The target is a CBS domain-containing protein from Bacteroidota, possibly just one domain of it: MNFTGVKAAEPTKSVHQYRPVTDYMTSDVITFSPDQSIADAMDTFLELRISGAPVVDHNGKILGILSEIDCLKILVDEAYHNLPHGRINVSNYMSAGVSTVPITADVLDVASKFLRTHFRRFPVVDVNGKLVGQVSRRDILKATRDMKTSTW

The starting design is a 68-residue minibinder: MTEEEKFEAEVEEKLFGKYSYFPEETQQAYLKMFREVIRAVANFPPGRKKHAHALLRNTLENLEEYDQ

Structure prediction before any mutation:
């Protein structure tokens, strides 16, 4: 704290320690590359029964998210002859404005983010933007149960 | 009932049943989106339509990825 304060902050003592997001996230994350064909991505969703995946460059840096909802838009665009020219890649339809969770987050940080947003999962990234995992609402539910068992 | 009408009814039943905990605005937005897609792909060639329907069904089944 600076020179002007008699008391920089009230004394705090954590009564409860929140677990880091890394205790509950999935580290084996299915990803796409931006130049991967959209048809391959659709097949992946169907084969693996997943609803979305991060898009990463060759260094693992997150570029966006592709979801099944994005793929439905492709179907509509096809039906109305609005498809992009040439080969259709993941980057043509992915969401580039990615809401992420830093690797330093704890469960409370992530829970709060889920309450403030409509996203159903978040990529977890390091300081350089490299993807290190993914956390879901279900992961946070499990973490909440663990805290209840410990503190109640 | 046409194939499309049956599928639209399936979507409505799922959204107001399994996904009844979604806010009403969200349920209505999904219903509108699914109806649009079902109608848009109605005239696809049979192979393309089967693939589109598979994607639609997978999407509908995975709206609750964060099951409670």
């Amino acid at each position: 704290m600076n020179f002007t304060g008699v008391k920089a902050a009230e004394p705090t003592k954590s009564v409860h320690q929140y677990r880091p997001v890394t205790d509950y996230m999935t580290s084996d994350v299915i990803t796409f590359s931006p130049d991967q064909s959209i048809a391959d991505a659709m097949d992946t969703f169907l084969e693996l029964r997943i609803s979305g995946a991060p898009v990463v460059d060759h260094n693992g840096k997150i570029l966006g998210i592709l979801s099944e909802i994005d793929c439905l838009k492709i179907l509509v665009d096809e039906a109305y002859h609005n498809l992009p020219h040439g080969r259709i890649n993941v980057s043509n339809y992915m969401s580039a404005g990615v809401s992420t969770v830093p690797i330093t987050a704890d469960v409370l940080d992530v829970a709060s983010k889920f309450l403030r947003t409509h996203f159903r999962r978040f990529p977890v990234v390091d300081v350089n933007g490299k993807l290190v995992g993914q956390v879901s609402r279900r992961d946070i539910l499990k973490a909440t149960r663990d805290m209840k068992t410990s503190t109640w | 009932m046409t194939e499309e009408e049956k599928f639209e009814a399936e979507v409505e039943e799922k959204l107001f049943g399994k996904y009844s905990y979604f806010p009403e605005e969200t349920q209505q937005a999904y219903l509108k989106m699914f109806r649009e897609v079902i109608r848009a792909v109605a005239n696809f060639p049979p192979g393309r339509k089967k693939h589109a329907h598979a994607l639609l069904r997978n999407t509908l089944e995975n709206l609750e990825e964060y099951d409670q």

The target site has a hydrophobic helical surface, including M42, L46, L72, L75 and V76, with acidic D43, E68 and E78 alongside and H118, R120 and R121 farther on. The binder meets it mainly with helices 2 and 3. None of these binders has been made or tested, so structures and binding effects alike are predictions. Every mutation is in the binder, and each variant is built from and compared with the best design so far, the incumbent.

Problem: What happens with Y19W in helix 1 and T59I, N62S and Y66L in helix 3?

Solution: The model finds binding far less likely, and the starting design stays. Binder Y66 lies against target R120, R121 and R137, whereas leucine reaches only R120. Binder S62 trades target S51 for a hydrogen bond to target E68, and the pose shifts. No single mutation can be blamed.

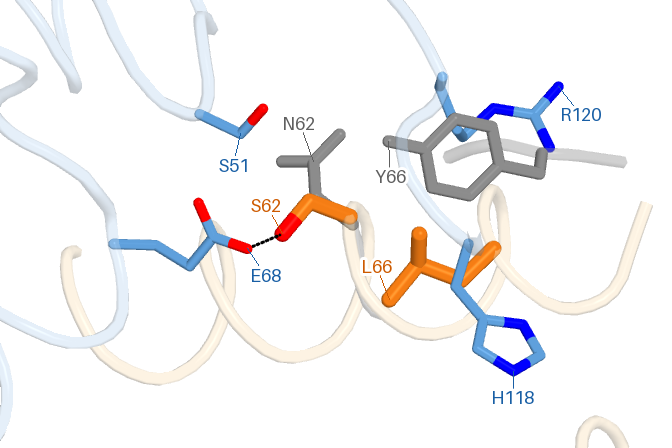
Y66L and N62S near target S51, E68 and R120, with the old binder overlaid on the new pose, old side chains gray, new ones orange and target residues blue. Dashes in these pictures mark polar contacts in a single prediction; the description keeps to bonds found in a majority of the models.

Problem: How do M33G, V37A, R48K and E65I fare?

Solution: This variant is far less likely to bind, by the model, and is dropped. V37A withdraws helix 2 packing from target L75 and V76, while E65I loses a hydrogen bond to target S51 and a salt bridge to target R121. Glycine may also destabilize helix 2.

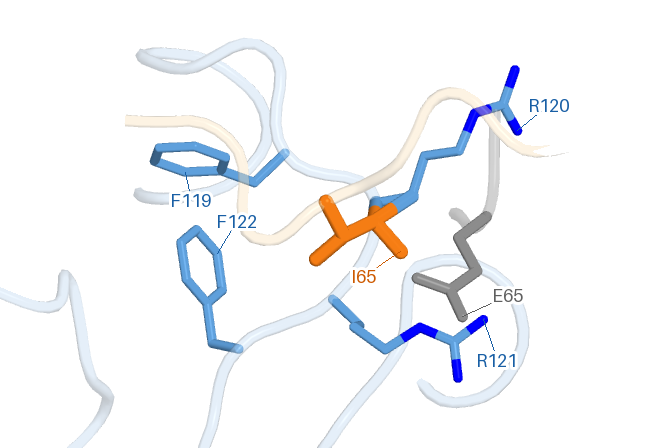
E65I near target R120 and R121, with the old binder overlaid on the new pose.

Problem: What about Y30L in helix 2 with R48P, L55K and N58E in helix 3?

Solution: Predicted binding becomes less likely, so the incumbent stays. The binder adopts a different pose, its K55 pairing with target D109. Plausibly, the original site accepts neither a charge among its hydrophobic residues nor an acid beside target E68.

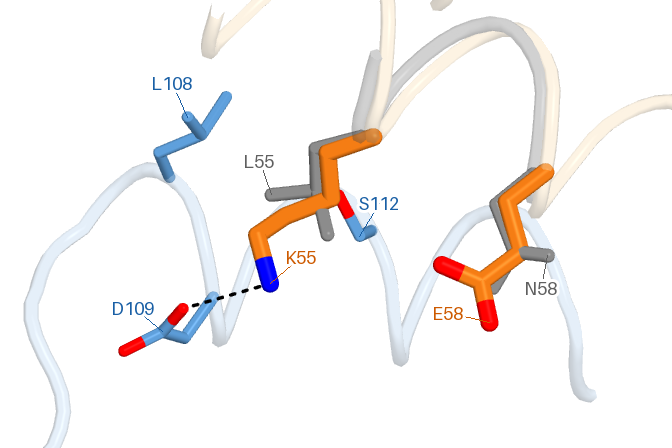
L55K and N58E with target L108, D109 and S112, the old binder overlaid on the new pose.

Problem: What does Y66H do at the end of helix 3?

Solution: It makes binding more likely in the model and is carried forward. Histidine leaves the target arginines for target H118, while binder T59, E64 and Q68 gain contacts. The smaller ring may let this end settle more closely.

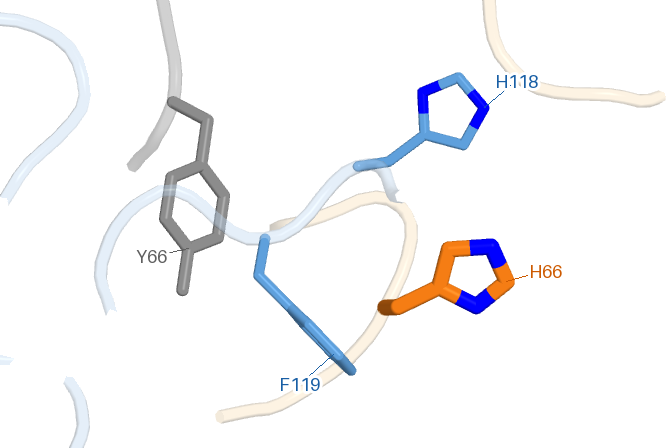
Y66H near target H118 and F119, with the old binder overlaid on the new pose.

Problem: How does the middle of helix 3 respond to L55F and N58Y?

Solution: The modelled chance of binding falls, and neither is kept. Phenylalanine retains leucine's neighbors, but tyrosine gives up asparagine's hydrogen bonds to target E68 and the target F45 backbone, bonding instead to the backbone of target R49 and I50. Two large rings may crowd this stretch.

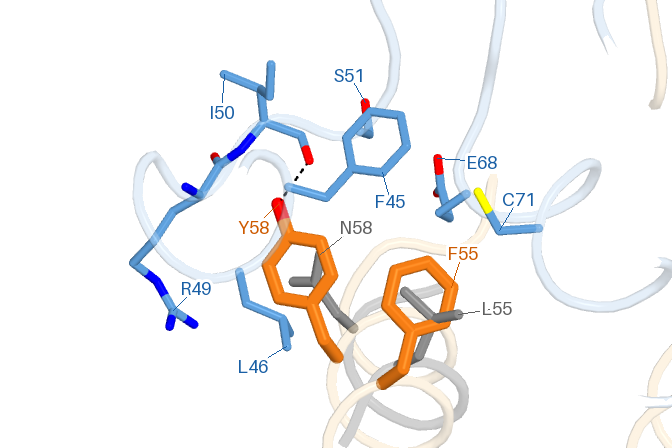
L55F and N58Y near target F45, R49, I50 and E68.

Problem: What follows from A52L in helix 3?

Solution: Binding is far less likely by the model, so alanine stays. It rests against target L75, where leucine may lack room, although the variant yields no reliable pose to confirm this.

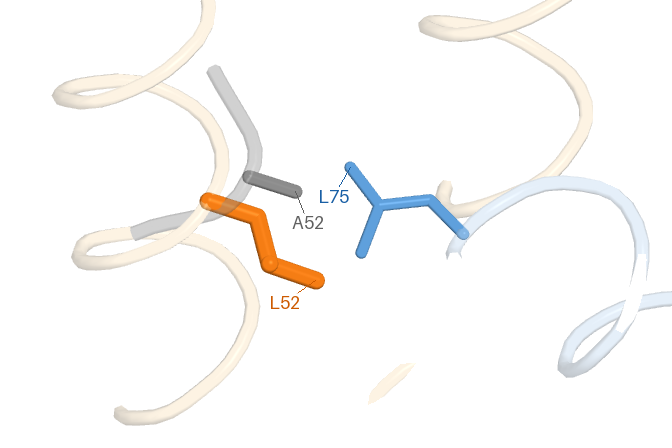
A52L with target L75.

Problem: What if F34Q in helix 2 accompanies N58R?

Solution: The pair is predicted to make binding far less likely and is discarded. The binder cannot be placed with confidence. Losing asparagine's hydrogen bonds could matter, as could losing a phenylalanine that only grazes target L72 but may support the binder's fold.

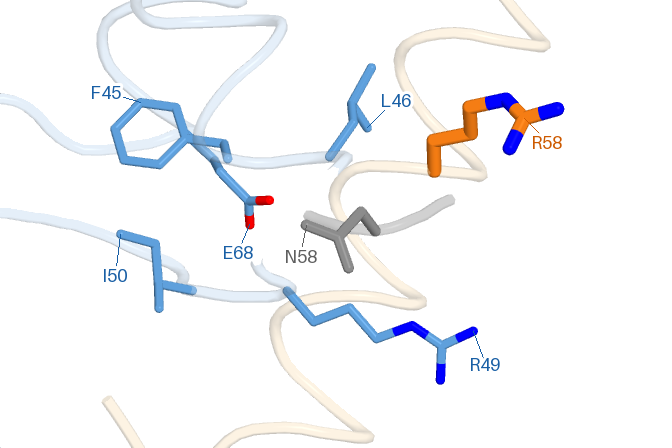
N58R with target F45, L46 and E68.

Problem: And N58Q alone?

Solution: This variant is more likely to bind, by the model, and becomes the incumbent. Glutamine keeps the hydrogen bonds to target E68 and the target F45 backbone. Its extra length may ease their geometry, but the contacts do not explain the gain.

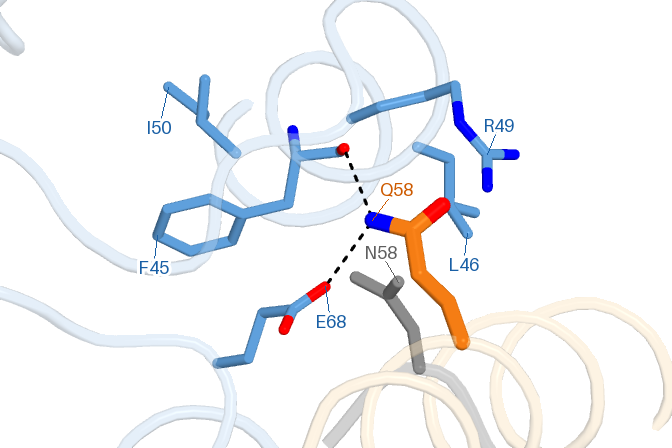
N58Q near target F45, L46 and E68.

Problem: What comes of R48K, H51E, T59I and H66L, all in helix 3?

Solution: The computed likelihood of binding drops sharply, and the incumbent holds. H51E replaces a hydrogen bond to target D43 with a nearby like charge, and H66L loses target H118. Both are plausible costs, whereas R48K preserves the salt bridge to target E78.

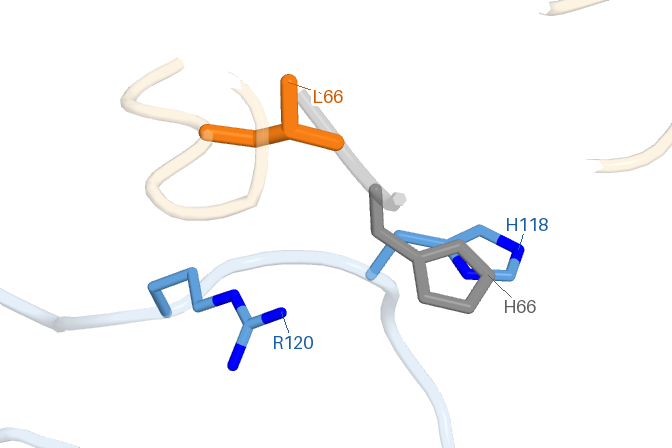
H66L with target H118 and R120, the old binder overlaid on the new pose.

Problem: How does Q58H fare with D67Y in the binder's tail?

Solution: Together they make binding more likely in the model, and both carry forward. Histidine loses the target F45 backbone bond but keeps target E68 and touches target R49 and I50. Tyrosine settles against target H118, which aspartate only brushes. Either mutation could supply the gain.

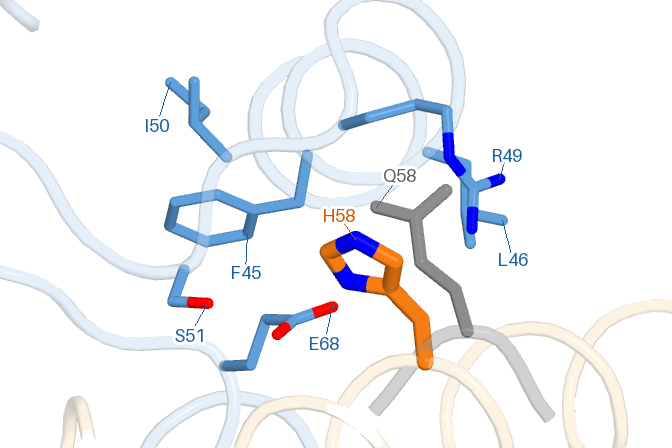
Q58H near target F45, R49, I50 and E68.

Problem: What do F7L, H51Y, H58Q and E65D do together?

Solution: The model rates this variant more likely to bind, making it the incumbent. Binder Y51 covers target M42 and L46 and hydrogen-bonds to target D43. The restored glutamine bonds to target E68 and the backbone of target F45 and I50. Binder D65 keeps salt bridges to target R120 and R121, while binder L7 makes no lasting contact. The credit cannot be divided.

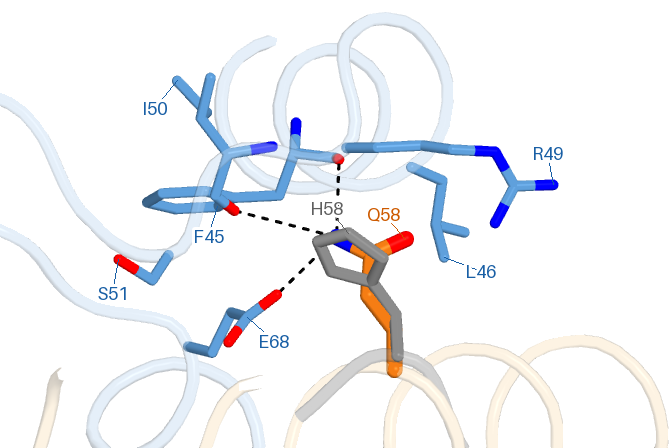
H58Q near target F45, I50 and E68.

Problem: What is the effect of V37Y, F44H, A54M and Y67S?

Solution: Binding becomes far less likely by prediction, and none is kept. Y67S loses target H118, and F44H puts a more polar loop residue beside target L75 and A79. V37Y keeps its partners, though its bulk may fit poorly.

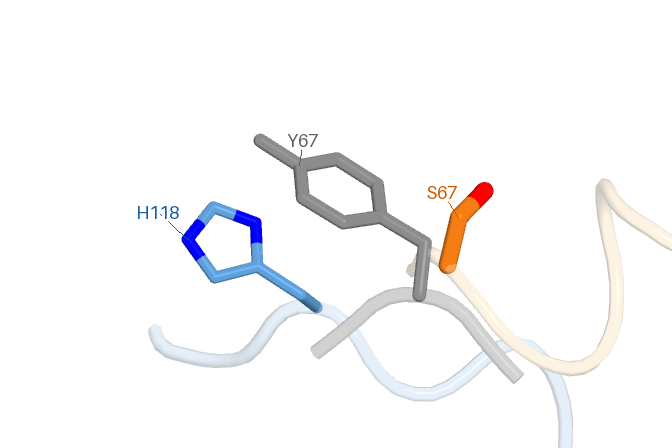
Y67S with target H118.

Problem: How does helix 2 take A40M?

Solution: By the model, the variant is far less likely to bind, so alanine remains. Methionine touches target A79 as well as V76 and Y80, but binder F44 loses target E78 and binder A52 loses target L75. The longer side chain may wedge the surfaces apart.

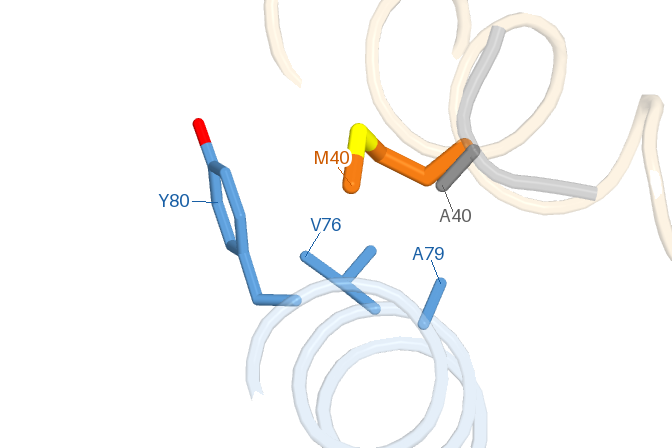
A40M near target V76, A79 and Y80.

Problem: How does helix 3 take A54I?

Solution: The predicted chance of binding is about the same, and the incumbent stays. Both residues merely skim target L46, suggesting a peripheral position.

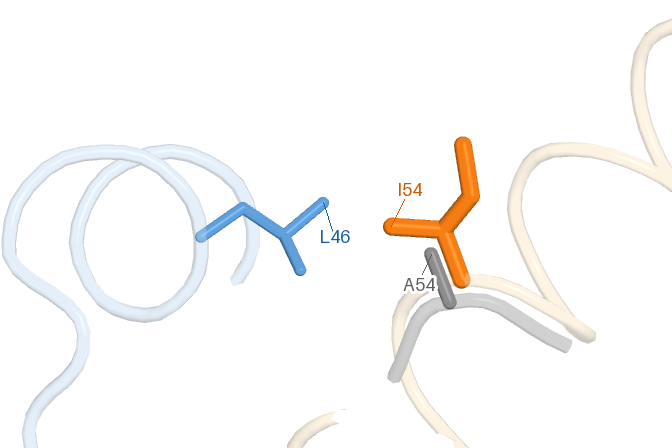
A54I near target L46.

Problem: Where do R48K, N62S, H66L and Y67D lead?

Solution: They leave the design less likely to bind in the model and are set aside. In the incumbent, binder H66 now hydrogen-bonds to target E68, which a leucine side chain cannot do. N62S keeps its bond to that glutamate but loses packing, and Y67D exchanges target H118 for F119. Any of these may contribute.

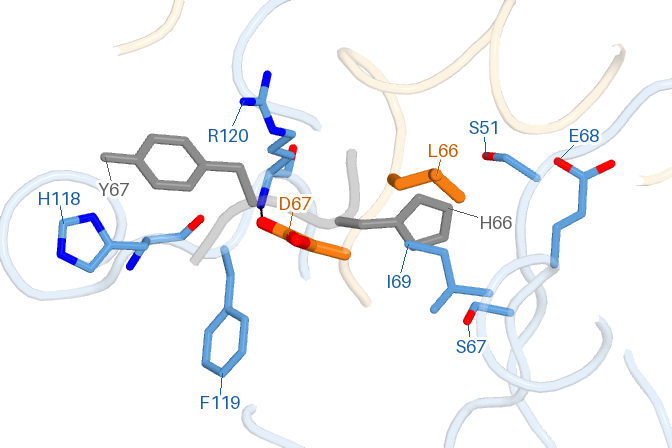
H66L and Y67D near target E68, H118 and F119.

Problem: What does Y67H do in the tail?

Solution: Modelled binding is about as likely as before, and tyrosine stays. Either ring lies against target H118, so the two appear interchangeable here.

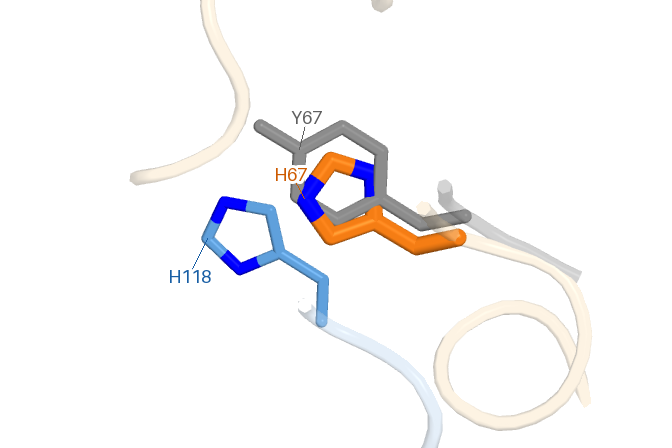
Y67H near target H118.

Problem: What does Y51F do in helix 3?

Solution: The model sees essentially no change in the likelihood of binding, and the incumbent remains. Phenylalanine loses the hydrogen bonds to target D43 but still covers target M42 and L46, suggesting that the hydroxyl is dispensable.

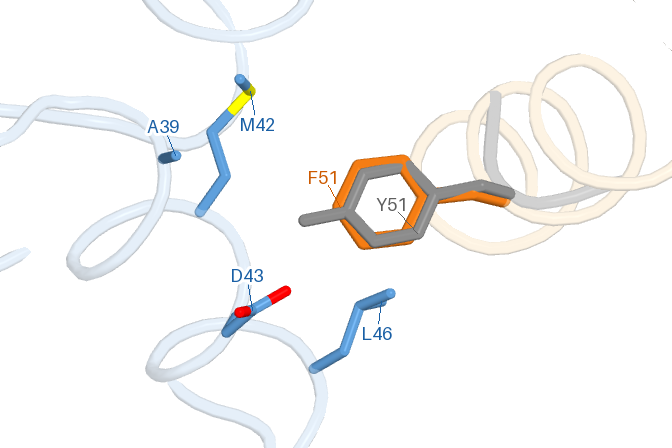
Y51F near target M42, D43 and L46.

The best design overall carries F7L, H51Y, N58Q, E65D, Y66H and D67Y. It has a confidently predicted interface and is, by the model, far more likely to bind than the start: MTEEEKLEAEVEEKLFGKYSYFPEETQQAYLKMFREVIRAVANFPPGRKKYAHALLRQTLENLEDHYQ

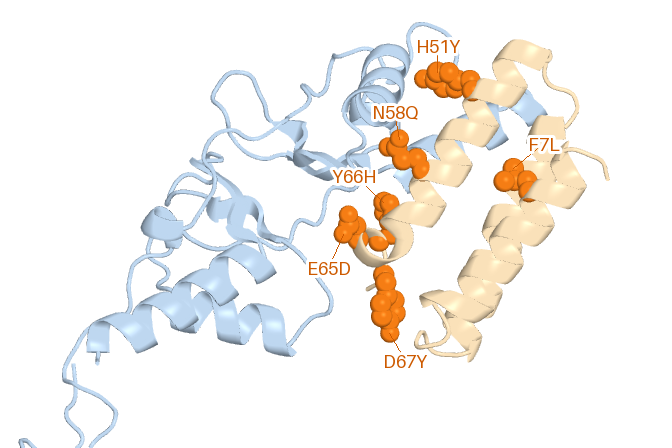
The whole final complex, with the target pale blue, the binder pale orange and side chains that differ from the start as orange spheres.

What does this target want? The predictions favor hydrophobic binder residues F34, V37, F44 and L55 over the surface around target L72, L75 and V76, with small alanines at binder positions 40 and 52. They favor an aromatic ring at binder position 51 against target M42 and L46, and another at 67 against target H118.

Around that core, the favored design surrounds target E68 with hydrogen-bond donors at binder positions 58, 62 and 66, where glutamine at 58 and histidine at 66 each have support from a single mutation. Binder R48 pairs with target E78, and an acid at binder position 65 with target R120 and R121. The predictions argue most directly against bulk at binder positions 40 and 52. On the evidence of combined mutations only, they also discourage an acid at 51, charges at 55 or 58, and leucine at 66.